The target is a META domain-containing protein from Burkholderia multivorans. Its binding site spans a helical stretch near the start of the chain and neighbouring strands and loops.

Target sequence: SGKSHADRSAARYAAFAVGHAVQLLDDTSWELTRWQNADGTPRTIPHGDNGEPIKLQLSTQSGVRHASGFSGCNRYMGPYNVKNGLLSFGPLAGTRMACPNTLGGQLERAYLDALAHIAKTGVLMRAPQQLQIVTEAGDTLTFTRRGQ

Starting minibinder, 74 residues: MSEEEKIKKLLKEVDEVIQRLAKEHNLDENEIAYLRKEAREGAEFLRGVPLEESKRLLVENIKKIVRNGGTIPL

Folding the sequences together gives this model.
Amino acid sequence: SGKSHADRSAARYAAFAVGHAVQLLDDTSWELTRWQNADGTPRTIPHGDNGEPIKLQLSTQSGVRHASGFSGCNRYMGPYNVKNGLLSFGPLAGTRMACPNTLGGQLERAYLDALAHIAKTGVLMRAPQQLQIVTEAGDTLTFTRRGQ
Amino acid sequence: MSEEEKIKKLLKEVDEVIQRLAKEHNLDENEIAYLRKEAREGAEFLRGVPLEESKRLLVENIKKIVRNGGTIPL
Repeated sequence: SGKSHADRSAARYAAFAVGHAVQLLDDTSWELTRWQNADGTPRTIPHGDNGEPIKLQLSTQSGVRHASGFSGCNRYMGPYNVKNGLLSFGPLAGTRMACPNTLGGQLERAYLDALAHIAKTGVLMRAPQQLQIVTEAGDTLTFTRRGQ
Repeated sequence: MSEEEKIKKLLKEVDEVIQRLAKEHNLDENEIAYLRKEAREGAEFLRGVPLEESKRLLVENIKKIVRNGGTIPL
């Protein structure tokens, strides 16, 4: 190429830094602590006294990127990937209990739909660490890191 | 200078920048630990790159992270 040695080193390092940031998600556990609707208003979610929190665990222990957690009523699992800075999930499967009259049960479909339509992902490093997912619809889901 | 001596000197100089930024931006211990980890792994990746160029690249990345308020877009 016509690029200098210094330009090639800078380009290599930039690519390294991007790839290195992706590892922030591997082998982490998260609890959903805030769900902001697209219009900016907060959505009521299960935590504290009003239900078991929605949870997301990202693991590489099996040799592949595998997500698991609690979606409000059921446990769920499936593959995850991070490509071009975007967290994405493959097909998520789960148990099929019915929870028609709990907050978690009422939110479960919307939560899983949100995971299927992620537009942006970011990680806040200040303690406690937070994972932010912005959906294609404009909702913002904020998870707080657990198990540190 | 050996590569190991270069890395040691590089990390010392970058850590001085991290400490200055931590005071200026009121970074907490988790943010500081993250920046130090980035510096260590980046220095290893930059083996074979001259000290001053390596420092510039590491410091530029660290300042970018701090400028974003400690938020790492993926």

Every structure and binding effect described here is predicted by computation, not measured. Each trial makes swaps in the binder and is compared with the current lead, initially the starting design.

## Trial 1

What does K37Y/G42F do in helix 2, where Lys37 grazes target His20 and Gly42 lies just within reach of target Tyr13 and Phe16?

Predicted binding is much weaker, and no reliable pose emerges. Two added rings may crowd the target helix, particularly where glycine had no side chain.

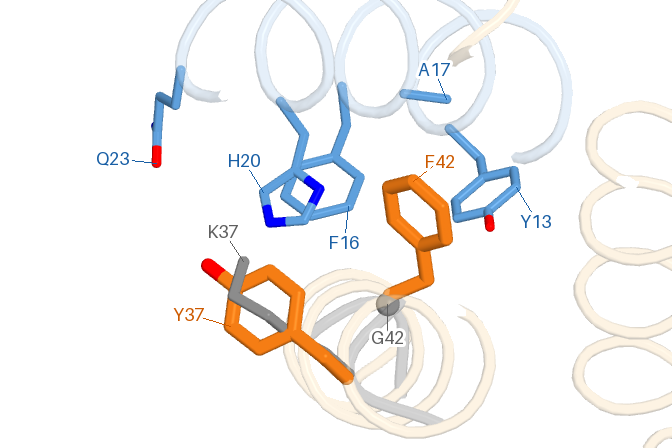
K37Y/G42F is overlaid on the lead's pose near target Tyr13, Phe16 and His20, with old side chains gray, new ones orange and target residues blue. Here and below, any dashes link polar atoms that lie close in one sampled model; the text goes by what most predictions agree on, which may be fewer bonds.

## Trial 2

Glu41 hydrogen-bonds to target His20, and Glu53 rests on target Ala6. How does E41R/E53D fare?

The pair is predicted to be deleterious. Its contacts are uncertain, but a long, positive arginine may partner the histidine less well than a carboxylate does.

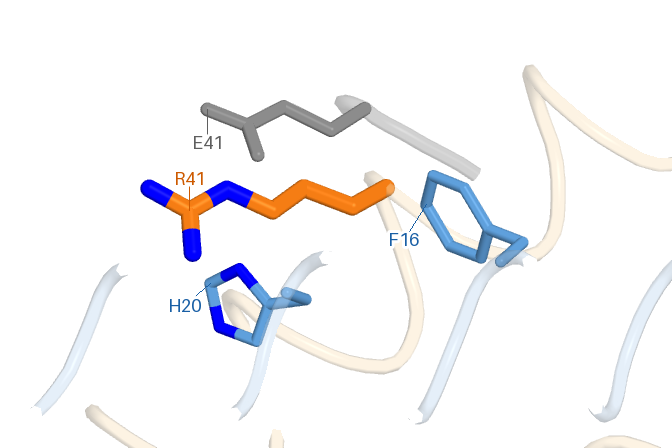
E41R is shown beside target Phe16 and His20.

## Trial 3

Asp28 and Asn30, where a loop enters helix 2, hydrogen-bond to the target backbone at Ala127 and Met125, respectively. What comes of D28W/N30W?

Predicted binding is far weaker, with no dependable placement. Bulky tryptophans probably cannot reproduce the close backbone bonds of these short polar side chains.

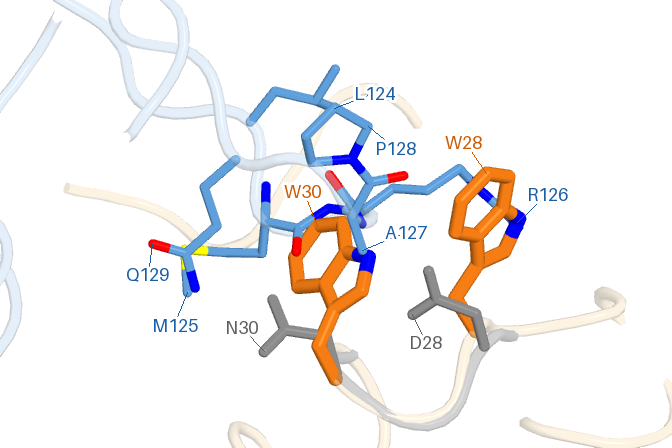
D28W/N30W is laid onto the lead's pose near target Met125, Arg126 and Ala127.

## Trial 4

Target Arg126 receives a backbone hydrogen bond from loop residue Asn26 and a salt bridge from Glu31 in helix 2. What is the effect of N26D/E31W?

Binding is predicted to weaken. The pose is unresolved, but tryptophan cannot form a salt bridge, which may account for part of the loss.

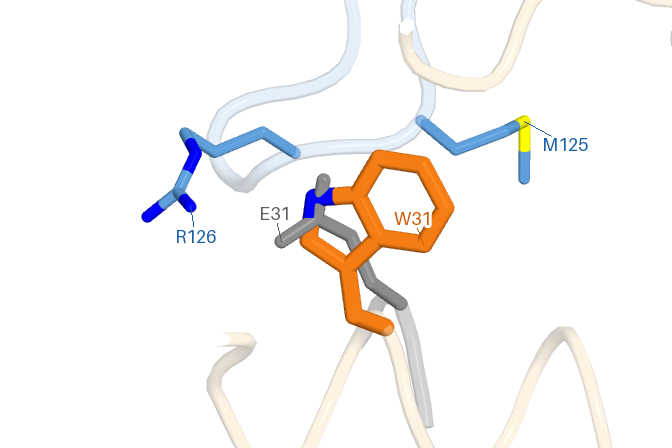
E31W is superimposed on the lead's pose beside target Met125 and Arg126.

## Trial 5

What happens with L57W, at a helix 3 leucine nestled against target Ser9, Ala10 and Tyr13?

This single swap is predicted to be strongly deleterious. The binder cannot be placed reliably, suggesting that a space suited to leucine cannot take tryptophan's double ring.

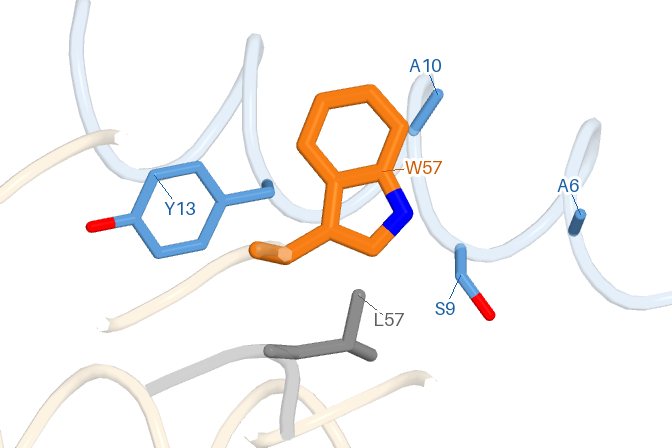
L57W appears with target Ser9, Ala10 and Tyr13.

## Trial 6

Asn26 bonds through its backbone to target Arg126, while the terminal Leu74 sits among target Ala21, Leu25, Gly85 and Thr121. How does N26E/L74Q compare?

It gives much weaker predicted binding and no trustworthy pose. Polar glutamine probably suits the largely nonpolar pocket poorly, though the new charge at 26 could contribute.

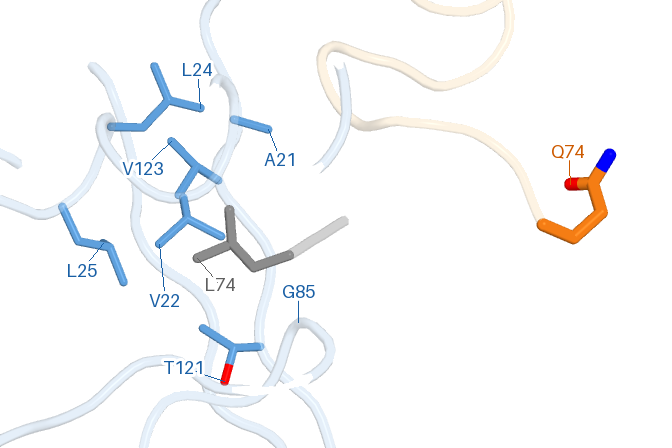
L74Q is overlaid on the lead's pose among target Ala21, Leu25, Gly85 and Thr121.

## Trial 7

Asp28 touches target Arg126 and Ala127, and Phe45 in helix 2 lies against target Arg12, Tyr13 and Phe16. What does D28P/F45Y bring?

Predicted binding is weaker, and the new contacts are unclear. Proline removes a hydrogen-bonding side chain and tyrosine adds a hydroxyl to an aromatic patch, so either could be responsible.

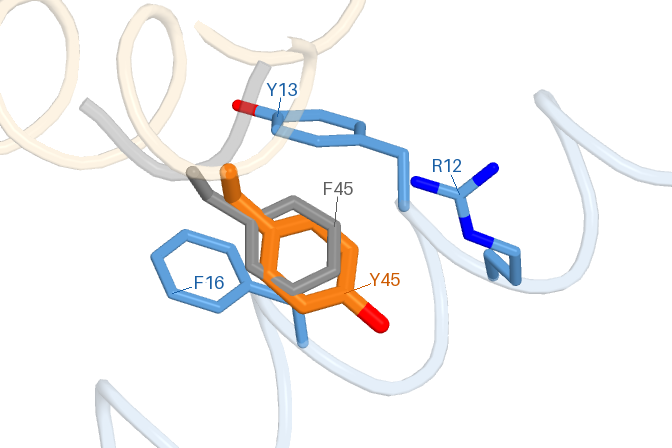
F45Y is drawn with target Arg12, Tyr13 and Phe16.

## Trial 8

What follows from N61E/L74I, given that Asn61 in helix 3 hydrogen-bonds to target Tyr13 and Leu74 occupies the pocket by target Ala21?

The swaps are predicted to be highly deleterious, leaving no credible pose. A charge beside the tyrosine may be costly, and isoleucine, branching nearer the backbone, may fit the pocket differently from leucine.

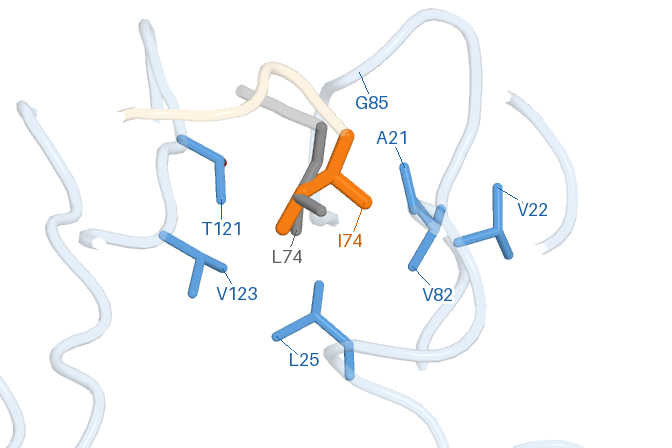
L74I is shown among target Ala21, Leu25, Gly85 and Thr121.

## Trial 9

Glu31 forms a salt bridge with target Arg126. What does E31Q do alone?

Predicted binding becomes weaker. Although the pose is uncertain, glutamine keeps roughly the same shape without the charge, which suggests that the charge matters.

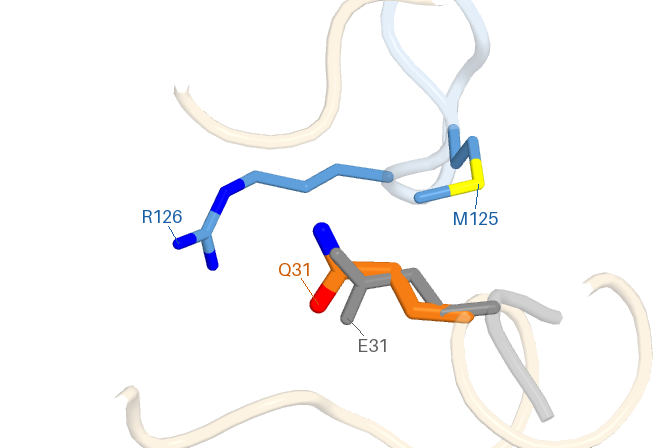
E31Q appears beside target Met125 and Arg126.

## Trial 10

How does the design respond to E53H/L74K, where Glu53 meets target Ala6 and Leu74 tucks against target Ala21 and Leu25?

Binding is predicted to be far weaker, with no settled pose. Burying lysine's charge in a nonpolar pocket is a plausible cause, though the histidine's share is unknown.

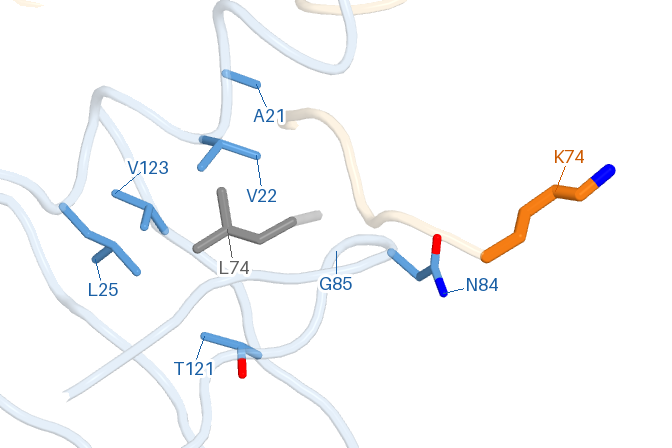
L74K is laid onto the lead's pose near target Ala21, Leu25 and Thr121.

## Trial 11

Loop residue Leu27 only brushes target Arg126, and Glu53 in helix 3 contacts target Ala6. What about L27V/E53R?

The pair is predicted to be neutral, so the starting design remains the current lead. Val27 and Arg53 make the same contacts as before. Tolerance of a charge reversal suggests that position 53 is peripheral.

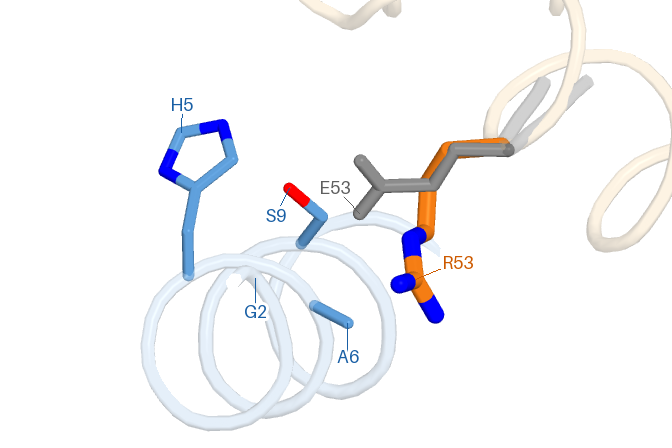
E53R is drawn near target His5, Ala6 and Ser9.

## Trial 12

Asn30 bonds to the backbone of target Met125, and Tyr34, one helical turn along, covers target Leu24 and Met125. Where does N30Y/Y34L leave the design?

Predicted binding is much weaker, and the binder's position is unclear. The pair may sacrifice both a short polar contact and a broad aromatic surface.

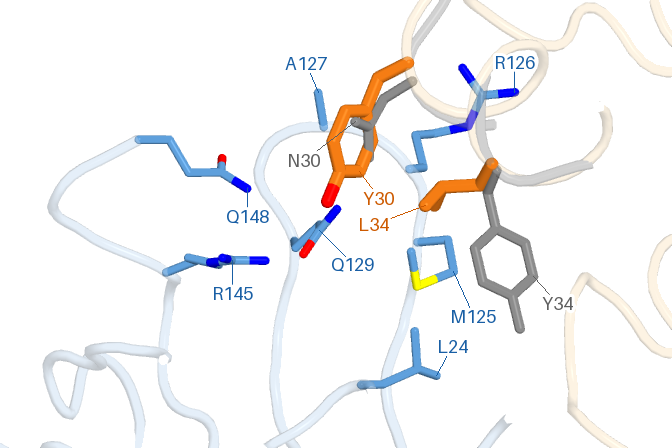
N30Y/Y34L is superimposed on the lead's pose near target Leu24, Met125 and Arg126.

## Trial 13

What results from E38Q/F45V in helix 2, where Glu38 hydrogen-bonds to target His20 and Phe45 meets target Arg12, Tyr13 and Phe16?

The combination is predicted to be deleterious. No reliable contacts are available, but valine is probably too small to cover the patch that phenylalanine spans.

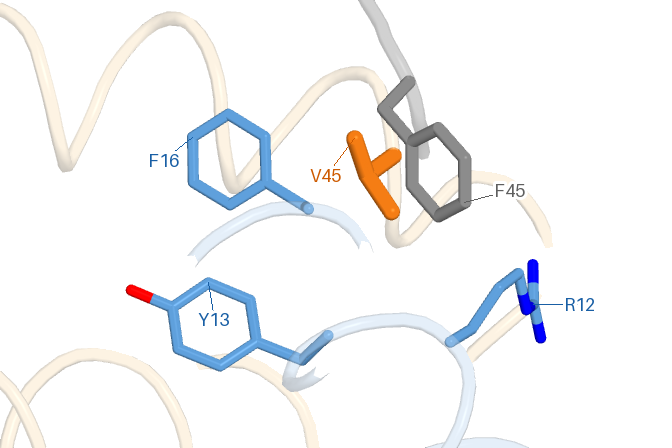
F45V is shown with target Arg12, Tyr13 and Phe16.

## Trial 14

Ile72, in the binder's short strand, touches target Leu24 and Met125 and pairs its backbone with target Val123. How does I72V fare?

Predicted binding is stronger, and this variant becomes the current lead. Val72 keeps the same partners, so the contacts do not explain the gain. The smaller side chain may let the strand settle more comfortably.

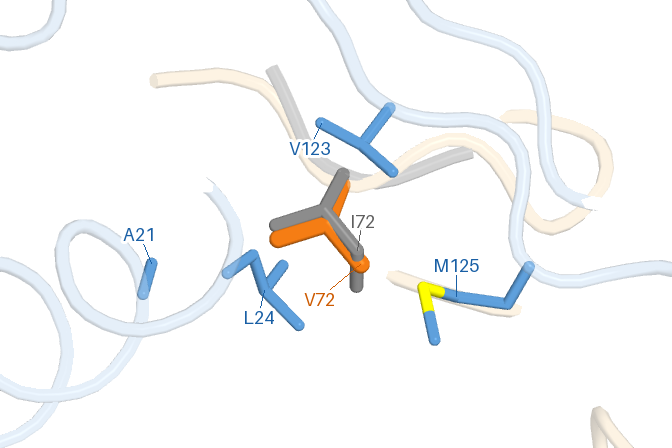
I72V appears with target Leu24, Val123 and Met125.

## Trial 15

Glu31 now touches target Met125 as well as bridging to target Arg126, and Leu58 in helix 3 leans on target Tyr13. What does E31A/L58I do?

The pair is predicted to be strongly deleterious, without a dependable pose. Alanine gives up both charge and reach, a likely cost given the result of E31Q.

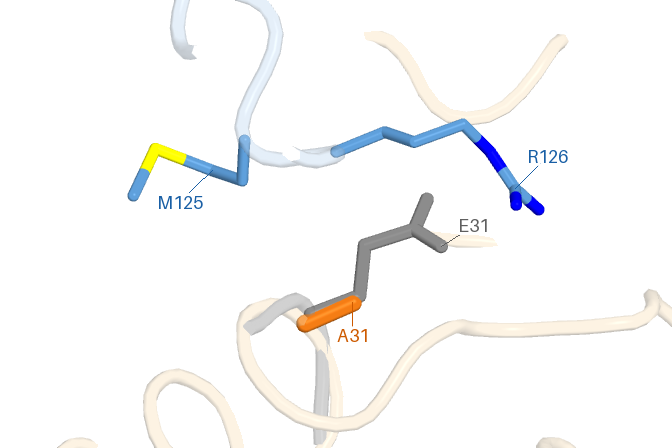
E31A is overlaid on the lead's pose beside target Met125 and Arg126.

## Trial 16

Glu41 hydrogen-bonds to target His20, while Pro73 in the strand skims target Ala21, Thr121 and Gly122. What is the effect of E41D/P73W?

It is predicted to be beneficial, and both swaps join the current lead. Asp41 keeps the histidine bond, and Trp73 spreads across target Lys120, Thr121, Gly122, Gln132 and Val134. Binder Leu74 loses a backbone bond to target Gly85 and contact with target Val123. The broad ring lying over the target's strands plausibly outweighs those losses, although neither swap is tested alone.

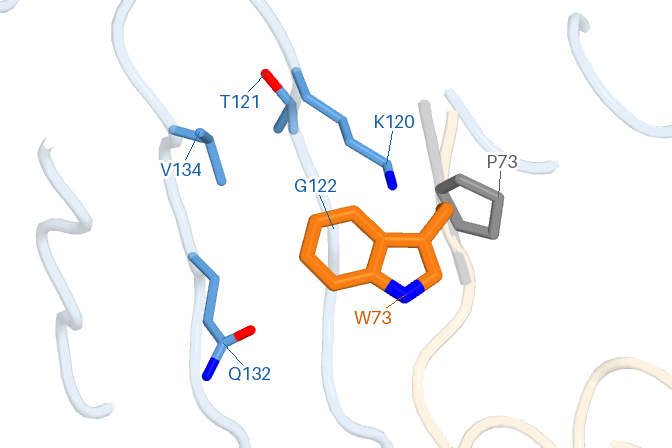
P73W is drawn with target Lys120, Thr121, Gly122, Gln132 and Val134.

## Trial 17

Asn30 bonds to the backbone of target Met125, and Leu74 fills the pocket by target Ala21 and Leu25. What comes of N30Y/L74W?

Predicted binding is far weaker. Tyr30 loses the hydrogen bond and rests on target Ala127. Trp74 adds contacts with target Val22 and Val123 and a bond to the backbone of target Gly85, but binder Glu31 and Val72 both lose touch with target Met125. The larger rings may gain local contacts while unseating other parts of the interface.

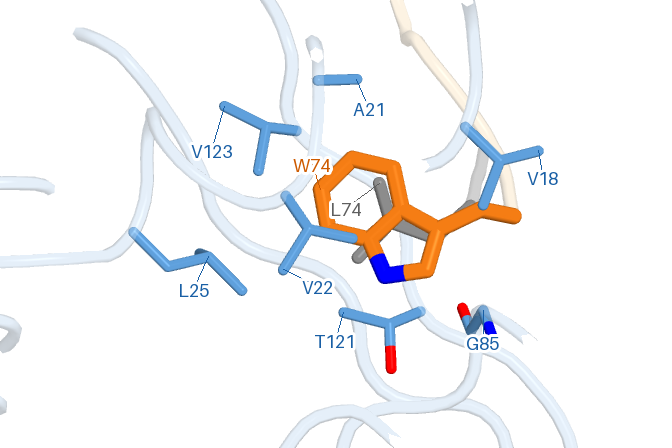
L74W is shown among target Ala21, Val22, Leu25, Gly85 and Val123.

## Trial 18

How does E31Q behave in the current lead, where Glu31 contacts target Met125 and pairs with the charge of target Arg126?

Once more, predicted binding is weaker. Gln31 still lies against the arginine but forms no salt bridge, and neither it nor binder Val72 reaches target Met125. This supports the inference that the charge helps hold this region in place.

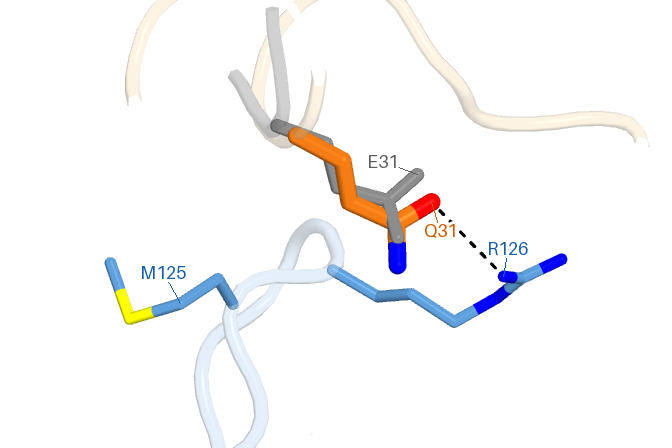
E31Q is drawn next to target Met125 and Arg126.

## Trial 19

Glu38 hydrogen-bonds to target His20, and Leu58 contacts target Tyr13. What happens with E38L/L58I?

Predicted binding is stronger, and both swaps are kept. Leu38 presses against the histidine, and Ile58 stays on the tyrosine. Binder Tyr34 now touches and hydrogen-bonds to target His20, Asp41 gains contact with target Phe16, and Phe45 loses contact with target Tyr13. Leucine may supply a nonpolar surface while Tyr34 takes over the polar role, though the two swaps cannot be separated. The presence of L58I here also points to E31A as the likelier problem in trial 15.

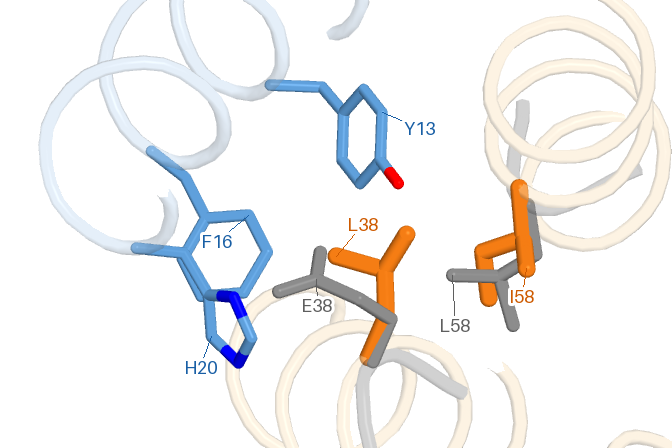
E38L/L58I appears with target Tyr13, Phe16 and His20.

## The resulting design

The best design overall is that of trial 19. It carries E38L/E41D/L58I/I72V/P73W, and its predicted binding is much stronger than that of the start, with a confidently modelled interface.

Final sequence: MSEEEKIKKLLKEVDEVIQRLAKEHNLDENEIAYLRKLARDGAEFLRGVPLEESKRLIVENIKKIVRNGGTVWL

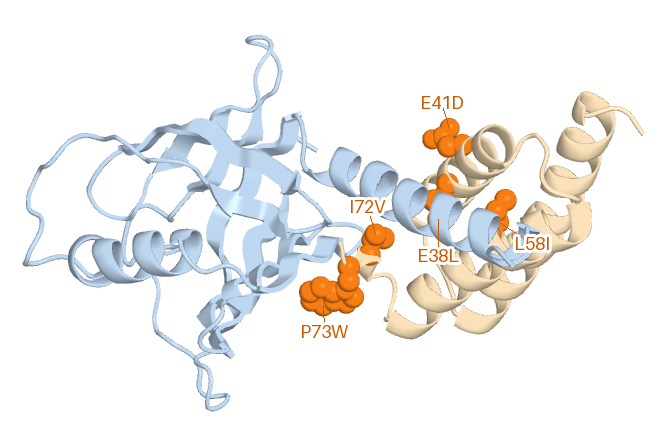
The whole complex shows the target in pale blue and the binder in pale orange, with side chains that differ from the start as orange spheres.

## What does this target want from a binder?

The predictions favor a short strand and flanking residues whose backbone, at binder positions 70, 72 and 74, pairs with target Met125, Val123 and Thr121. Valine is preferred to isoleucine at 72, and the best design has a broad tryptophan at 73 and leucine at 74. Every variant replacing Leu74 has much weaker predicted binding, although each carries a second swap.

Along the target helix, the favored arrangement is nonpolar packing from binder Phe45, Leu46, Leu57 and Ile58, with Asn61 hydrogen-bonding to target Tyr13. Target His20 is surrounded by the binder's nonpolar Leu38 and two hydrogen-bonding partners, Tyr34 and Asp41. At the target loop, the predictions favor a negative charge at binder position 31 facing target Arg126, and short polar side chains at 28 and 30.

They argue against neutralizing Glu31 or putting tryptophan at 57 and, less directly because the swaps come in pairs, against large rings at 28, 30, 37, 42 and 74. Added bulk appears useful where target surface lies uncovered, as at 73, and costly where a side chain already fits.